The target was a bacterial DUF6875 domain-containing protein.

Target sequence: MRVHPDDPSCWLFDLSDLSGDADAPPGADLHVARQAVHWARSYLSAPHPELGRPGLVCPFVPRSLDLSLFFPTVRRGMEFTPGDIEAAVLRYRDWFLQLEPREGRDAQYKSILLLFPDLRPEDYARLIDGPQERLKPAFVAEGLMVGQFHGAPPANPGLWNPDFRPLKSPMPMLVIRHMVPSDLPFLTGARPLVESYVARFNGRLSAKQQELIARLHPGIPTSRQR

Starting nanobody sequence: EVQLVESGGRLVRTGGSLRLSCAASGFTSSISAMGWFRQAPGKEREVVAAIFNGLDATWHADSVKGRFTISRDNAKNTVYLQMNSLKPEDTAVYYCAASRGYDVEDDEMDYWGQGTQVTVSS

Predicted structure:
């Protein structure tokens, strides 16, 4: 378990905490974090027939787990405002940027998962989807992603299969990580997000990614159009 | 460094069966995913099946689902593609590929074999 050196309200589980002996009864938070890891190993780390592309639901999770770069934290209660959740995500973003690895190939596997197990389904749009949508432009501008998961995630018409909702989870959460080239389907709904993505990954885009950008946002140059 | 060597491509009749093999050698502990790709003349190379090391999971393209099966022999560091009920449209050069990550898109694969020709005659 890690505690932020300057903010004792900020803490993270390491994966080693989650596999430990039951010498002390695990707190409710330890049980919640174990459920999130189980979901990541079983759902995210498997193919899905409705995904609409080859591979796993999330191809980065197996390596994130193998490298011990998967950092859950638990936020208890039902009394959050959207501003409370946004502030917590921003505090954890600042810590995320300081956690090793900061750069290089393995940094793409680093993730912080803020778990909100006590929230009710009627609050997911206000407390999970709302903060994610509001924070996302600033995150993407810095080469980061903030993602959401819960029991009833919104539709995304930009996905490989627009009828599939890959962001389904057993509990509501917000996830902080580095943006990767495969994030494009989550960005196509807003031209400024696609512009930030292209500024970061131009020269590294697949033909499929270039075609999608040209179709949905004509006039954004890719691979310098030369 | 990883080397991939495909074998088993040949001419078969429509409705026939064939098994392709891909032997991996070198620094194979770094490999997270392996796949079979195919490229027909004048077409882009496409993934037809994938297997994910350590995850007990496989994936197959809809065009080959129920007919093709990817499998692995860990003791031999070899991946197979069992192809049944072959059709003329399965005619292609088949490539084995491997990635250090779990993404199996063509441009995310780190290592490629030279390919093996499969021809399905009417």
């Amino acid at each position: 378990m890690r505690v932020h050196p300057d903010d004792p309200s900020c803490w993270l589980f390491d994966l080693s905490d989650l596999s430990g002996d039951a010498d002390a009864p695990p707190g409710a938070d330890l049980h919640v974090a174990r459920q999130a890891v189980h979901w990541a190993r079983s759902y995210l780390s498997a193919p899905h027939p409705e995904l609409g592309r080859p591979g796993l639901v999330c191809p980065f999770v197996p390596r994130s787990l193998d490298l011990s770069l998967f950092f859950p934290t638990v936020r208890r209660g039902m009394e959050f405002t959207p501003g409370d959740i946004e502030a917590a995500v921003l505090r954890y973003r600042d810590w995320f940027l300081q956690l090793e690895p900061r750069e290089g190939r393995d940094a793409q596997y680093k993730s912080i998962l803020l778990l909100f197990p006590d929230l009710r389904p009627e609050d997911y749009a206000r407390l999970i989807d709302g903060p994610q949508e509001r924070l996302k432009p600033a995150f993407v501008a810095e080469g980061l992603m903030v993602g959401q998961f819960h029991g009833a995630p919104p539709a995304n018409p930009g996905l490989w299969n627009p009828d599939f909702r890959p962001l389904k989870s057993p509990m509501p959460m917000l996830v902080i990580r580095h943006m990767v080239p495969s994030d494009l389907p989550f960005l196509t709904g807003a031209r400024p997000l696609v512009e930030s993505y292209v500024a970061r990954f131009n020269g590294r885009l697949s033909a499929k990614q270039q075609e999608l950008i040209a179709r949905l946002h004509p006039g954004i140059p890719t691979s310098r159009q030369r | 460094e990883v080397q991939l060597v495909e074998s088993g491509g040949r001419l078969v009749r429509t409705g026939g069966s064939l098994r392709l093999s891909c032997a991996a050698s070198g620094f194979t502990s770094s490999i997270s995913a392996m796949g079979w790709f195919r490229q027909a003349p004048g077409k882009e190379r496409e993934v037809v099946a994938a297997i994910f090391n350590g995850l007990d999971a496989t994936w197959h393209a809809d065009s080959v689902k129920g007919r093709f099966t990817i499998s692995r022999d860990n003791a031999k560091n070899t991946v197979y593609l069992q192809m049944n009920s072959l059709k003329p449209e399965d005619t292609a050069v088949y490539y084995c590929a491997a990635s250090r990550g779990y993404d199996v898109e063509d441009d995310e694969m780190d290592y490629w074999g030279q390919g093996t020709q499969v021809t399905v005659s009417s």

All structures and binding outcomes described here came from prediction, not measurement.

## Variant 1: S32Y

Following S32Y, the complex showed improved predicted binding. Binder Ser32, in CDR1, had made no consistent contact, whereas tyrosine hydrogen-bonded to target Arg63 and lay against it. Binder Tyr102 also gained contact with Arg63. Tyrosine probably suited this arginine by offering both a broad ring and a polar group. The mutation was kept.

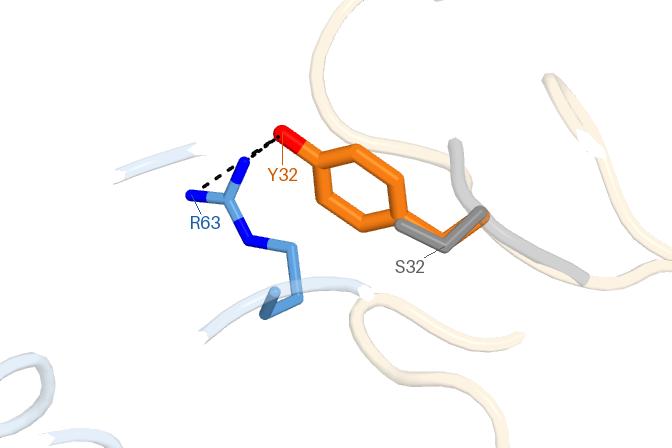
S32Y beside target Arg63, with the old side chain in gray, the new one in orange and target residues in blue. Each close-up shows one of several predicted models, with close polar atoms joined by dashes; the text goes by what most predictions agree on, which may be fewer bonds.

## Variant 2: Y32L

Y32L was predicted to weaken binding relative to the best design so far. Leucine lost the hydrogen bond and only grazed target Arg63, which also lost its contact with binder Tyr102. New packing between binder Ala57 and target Pro47 evidently did not compensate, and Tyr32 was retained.

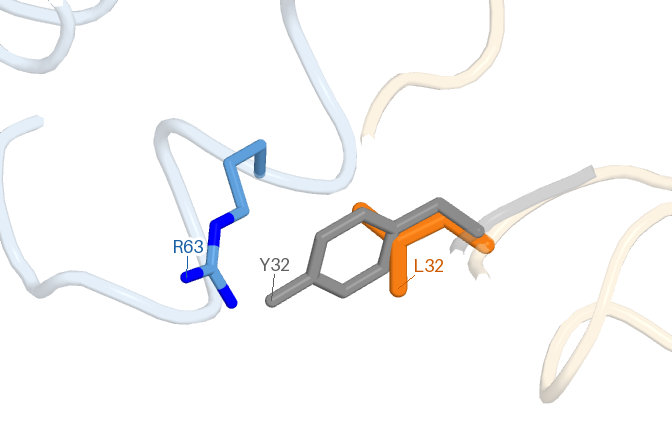
Y32L beside target Arg63.

## Variant 3: V104N

Variant V104N, modelled against the target, showed a large loss in affinity. Binder Val104, in CDR3, had rested against target Pro54, but with asparagine no reliable binding pose emerged. A polar amide was presumably a poor partner for the nonpolar proline ring. Val104 was retained.

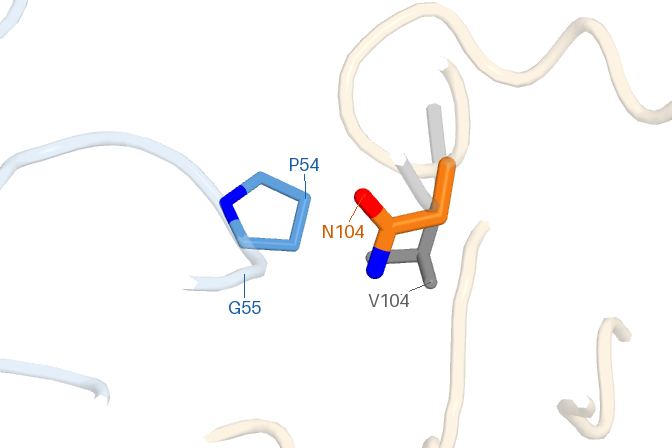
V104N superimposed on the earlier design's pose, with target Pro54 and Gly55.

## Variant 4: F52I

Following F52I, predicted binding was severely impaired. Binder Phe52, in CDR2, had covered Gly55 and Leu56 in a target loop, and the isoleucine variant could not be placed with confidence. Because isoleucine is also nonpolar, the ring's flat shape or reach probably mattered. The mutation was discarded.

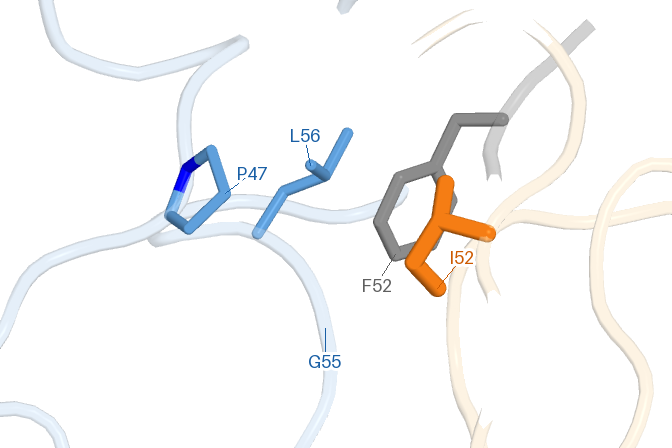
F52I with target Pro47, Gly55 and Leu56.

## Variant 5: F52Y

F52Y was predicted to weaken binding greatly. It added only a hydroxyl to the ring that had met target Gly55 and Leu56, yet the binder's position became uncertain. The hydroxyl may have been crowded or buried without a partner, although there were no dependable contacts to confirm this. Phe52 stayed.

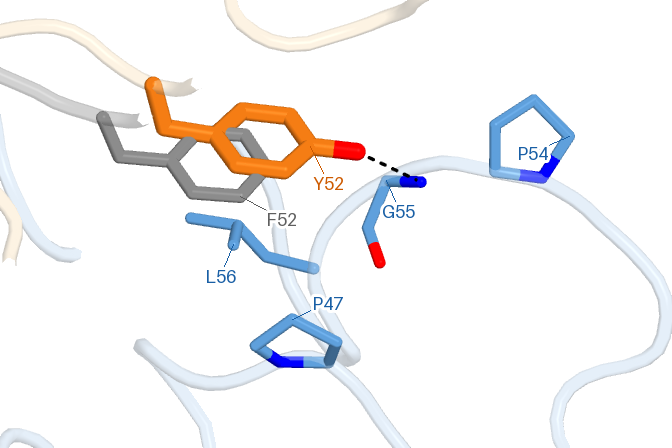
F52Y with target Pro47, Pro54, Gly55 and Leu56.

## Variant 6: G101S

Variant G101S showed a gain in computed affinity. Binder Gly101, in CDR3, had no stable target contact, and serine only brushed target Arg105 and Tyr109. Such marginal contacts did not explain the gain, though replacing a flexible glycine may have steadied the loop. G101S joined S32Y in the best design so far.

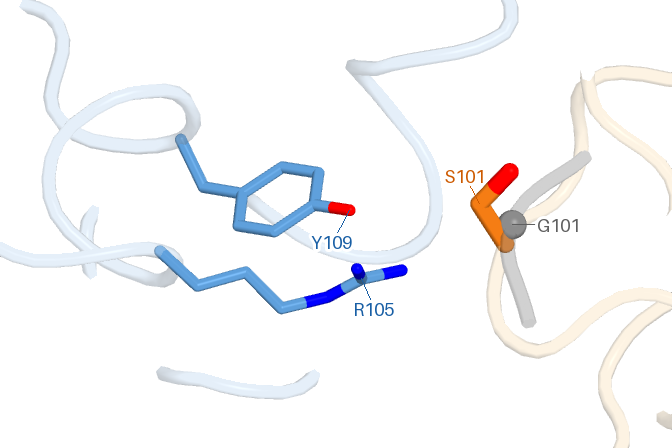
G101S near target Arg105 and Tyr109.

## Variant 7: F52Y with Ser101 present

Following F52Y in the updated design, the complex showed greatly impaired predicted binding. Phenylalanine's packing against target Gly55 and Leu56 again gave way to an unreliable pose. Ser101 had apparently made the hydroxyl no easier to accommodate, and the mutation was dropped.

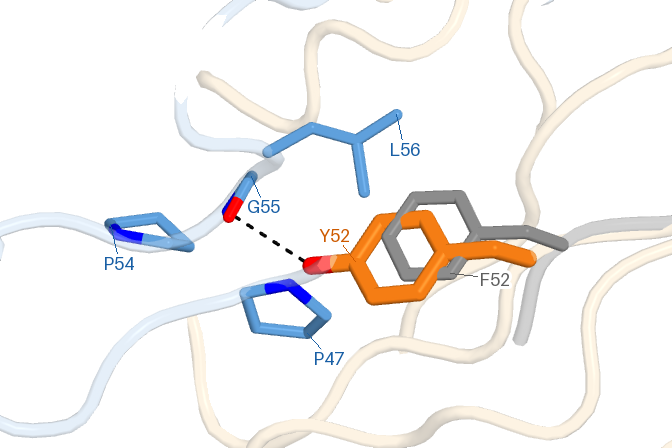
F52Y shown with target Pro47, Pro54, Gly55 and Leu56.

## Variant 8: F52V

F52V sharply weakened modelled binding. As with isoleucine, no trustworthy pose was obtained. The short, branched valine probably could not cover target Gly55 and Leu56 as the ring had, and Phe52 was kept.

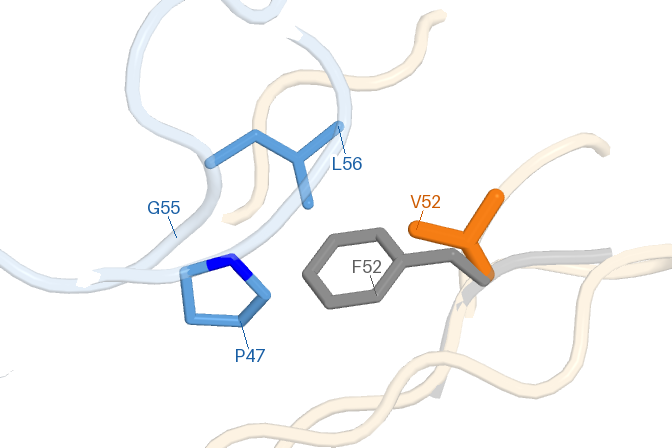
F52V superimposed on the earlier design's pose, with target Pro47, Gly55 and Leu56.

## Variant 9: Y32S

Variant Y32S, which restored the starting residue, showed a loss in predicted affinity. In this background serine did hydrogen-bond to target Arg63, but neither it nor binder Tyr102 packed against that residue. A hydrogen bond alone therefore seemed insufficient to replace Tyr32, which was retained.

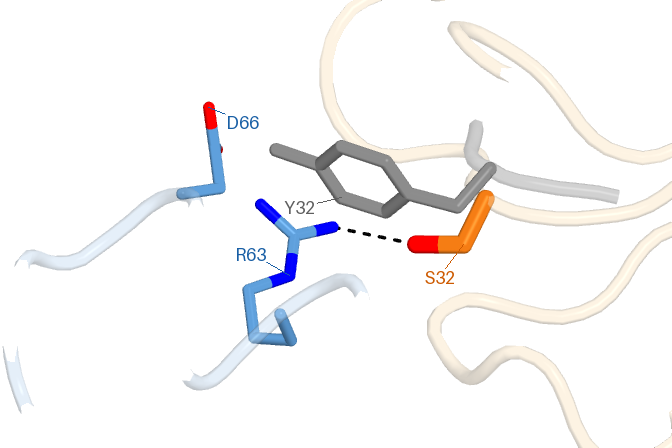
Y32S with target Arg63 and Asp66.

## Variant 10: F52W

Following F52W, the complex showed impaired computed binding. Tryptophan preserved the contacts with target Gly55 and Leu56 and also reached Pro47, so the contacts alone did not account for the loss. The penalty was milder than for the other replacements of Phe52, suggesting that a larger, mostly nonpolar ring fitted, but imperfectly. It was not adopted.

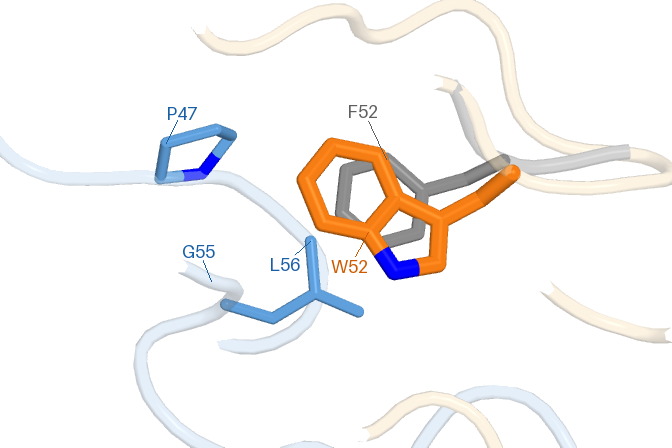
F52W with target Pro47, Gly55 and Leu56.

## Variant 11: Y102M

Y102M was predicted to weaken binding substantially. Binder Tyr102, in CDR3, had spanned target Leu56, Pro59, Pro62 and Arg63. Methionine still met the leucine and prolines but lost Arg63, and the binder shifted on the target. The rigid ring may have fixed an orientation that a flexible chain could not hold. Tyr102 remained.

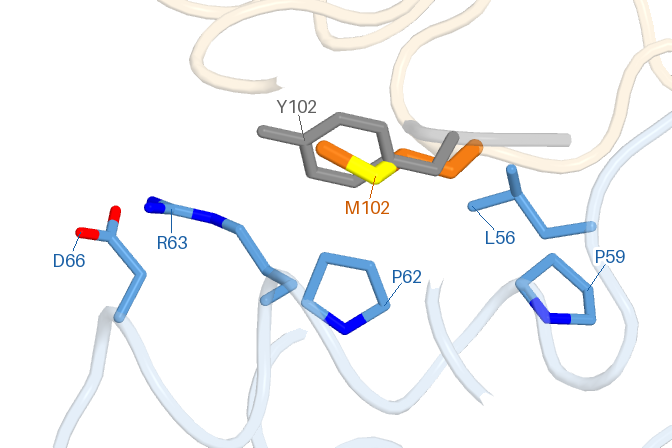
Y102M with target Leu56, Pro59, Pro62, Arg63 and Asp66.

## Variant 12: Y32L with Ser101 present

Variant Y32L, modelled in the updated design, showed a loss in affinity. Tyrosine's hydrogen bond and packing with target Arg63 were again reduced to a glancing contact. Together with the serine result, this suggested that the position needed both a ring and a polar group. Tyr32 was kept.

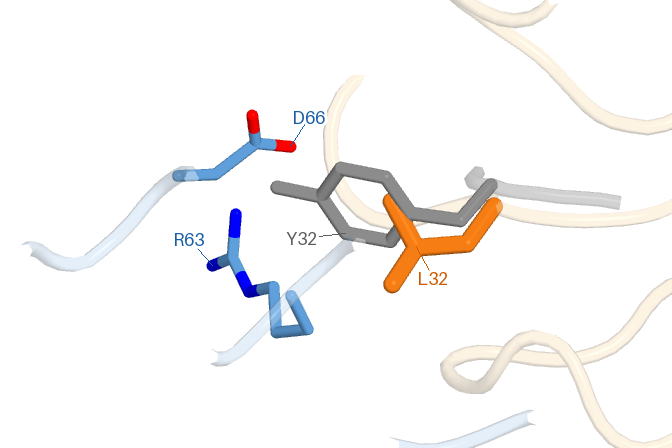
Y32L with target Arg63 and Asp66.

## Variant 13: V104T

Following V104T, predicted binding was strongly impaired. Where valine had packed against target Pro54, threonine only skimmed Pro54 and Gly55. The salt bridge between binder Glu105 and target Lys208 also disappeared, while binder Ala57 gained contact with target Pro47. Threonine resembles valine in shape but carries a hydroxyl in place of a methyl, so, like asparagine, it was probably too polar for this site. Val104 stayed.

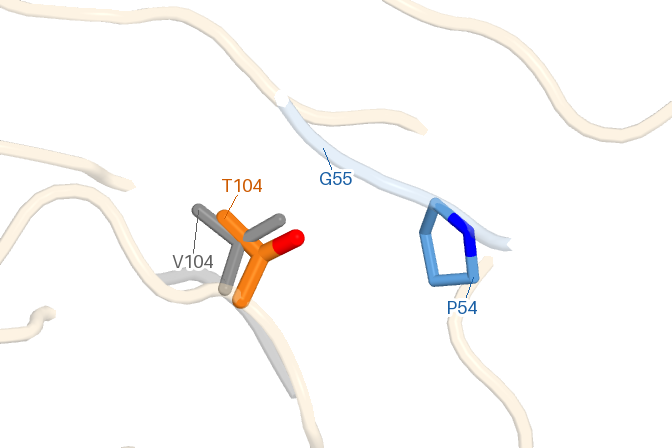
V104T with target Pro54 and Gly55.

## Variant 14: T58K and D103E

T58K and D103E together improved predicted binding. Binder residue 58, in CDR2, made only marginal contact with target Pro47 as either threonine or lysine. In CDR3, Asp103 had lain against target Pro59; the longer glutamate kept that contact, reached target Phe60 and hydrogen-bonded to target Ser182. Elsewhere, binder Ala57 gained packing with target Pro47, and binder Glu105 lost its salt bridge to target Lys208, which thus appeared dispensable. Neither mutation was tested alone, so the gain could not be assigned to either. Both were carried forward.

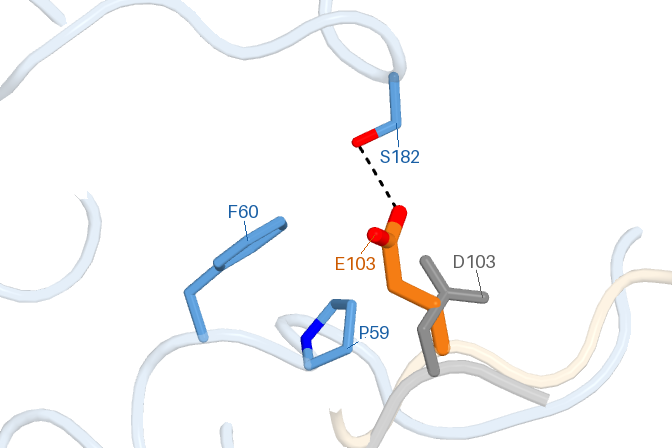
D103E with target Pro59, Phe60 and Ser182.

## Variant 15: K58T and R100L

The variant combining K58T and R100L showed a loss in computed affinity. Binder residue 58 still only grazed target Pro47. Binder Arg100, in CDR3, had packed against target Arg105 and formed a backbone hydrogen bond with it, despite their like charges. Leucine removed the expected repulsion and kept the packing, but the hydrogen bond was lost, as was the contact between binder Trp59 and target Gly55. These losses may have outweighed any electrostatic relief, although the effects of the two mutations could not be separated. Neither was kept.

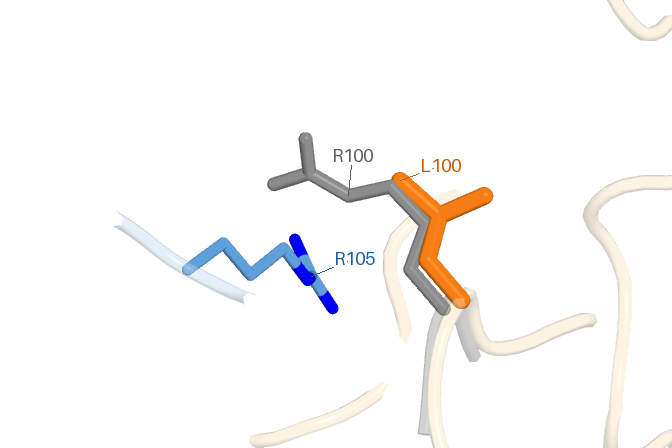
R100L beside target Arg105.

## Final design

The best design overall was variant 14, carrying S32Y, T58K, G101S and D103E. Its interface was modelled with confidence, and its predicted binding was far better than that of the starting nanobody.

Final sequence: EVQLVESGGRLVRTGGSLRLSCAASGFTSSIYAMGWFRQAPGKEREVVAAIFNGLDAKWHADSVKGRFTISRDNAKNTVYLQMNSLKPEDTAVYYCAASRSYEVEDDEMDYWGQGTQVTVSS

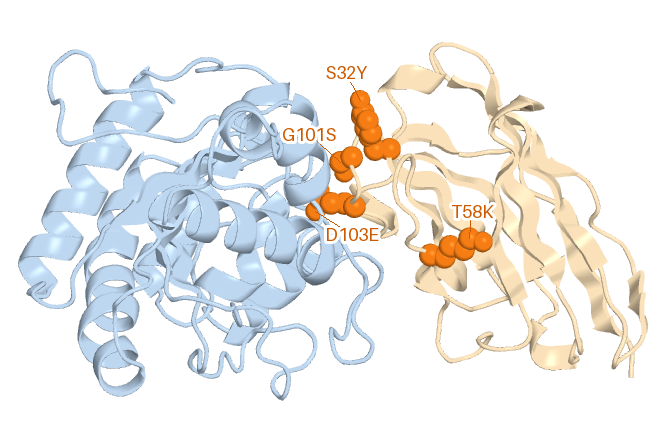
The whole final complex, with the target in pale blue, the binder in pale orange and side chains that differ from the start as orange spheres.

## What the predictions favored

The predictions favored closely fitted, nonpolar packing over the target's Pro54–Leu56 loop and the nearby Pro59 and Pro62. Of the binder positions varied, 52, 102 and 104 were the most sensitive. Position 52 preferred phenylalanine against target Gly55 and Leu56, position 102 a tyrosine reaching from Leu56 to Arg63, and position 104 a valine on Pro54. Binder Val47, Leu55, Ala57, Trp59 and Glu105 added packing around this patch, and Asp107 hydrogen-bonded to target Ser206, but none of these was varied.

Beside this core, the predictions favored tyrosine at binder position 32, where it both packed against and hydrogen-bonded to target Arg63. They also favored serine over glycine at 101, and Lys58 with Glu103 as a pair. They argued against polar side chains at 104, branched aliphatic residues or enlarged aromatic side chains at 52, and loss of the ring at 32 or 102. Removing the like charge at binder position 100, tested only alongside K58T, brought no predicted benefit.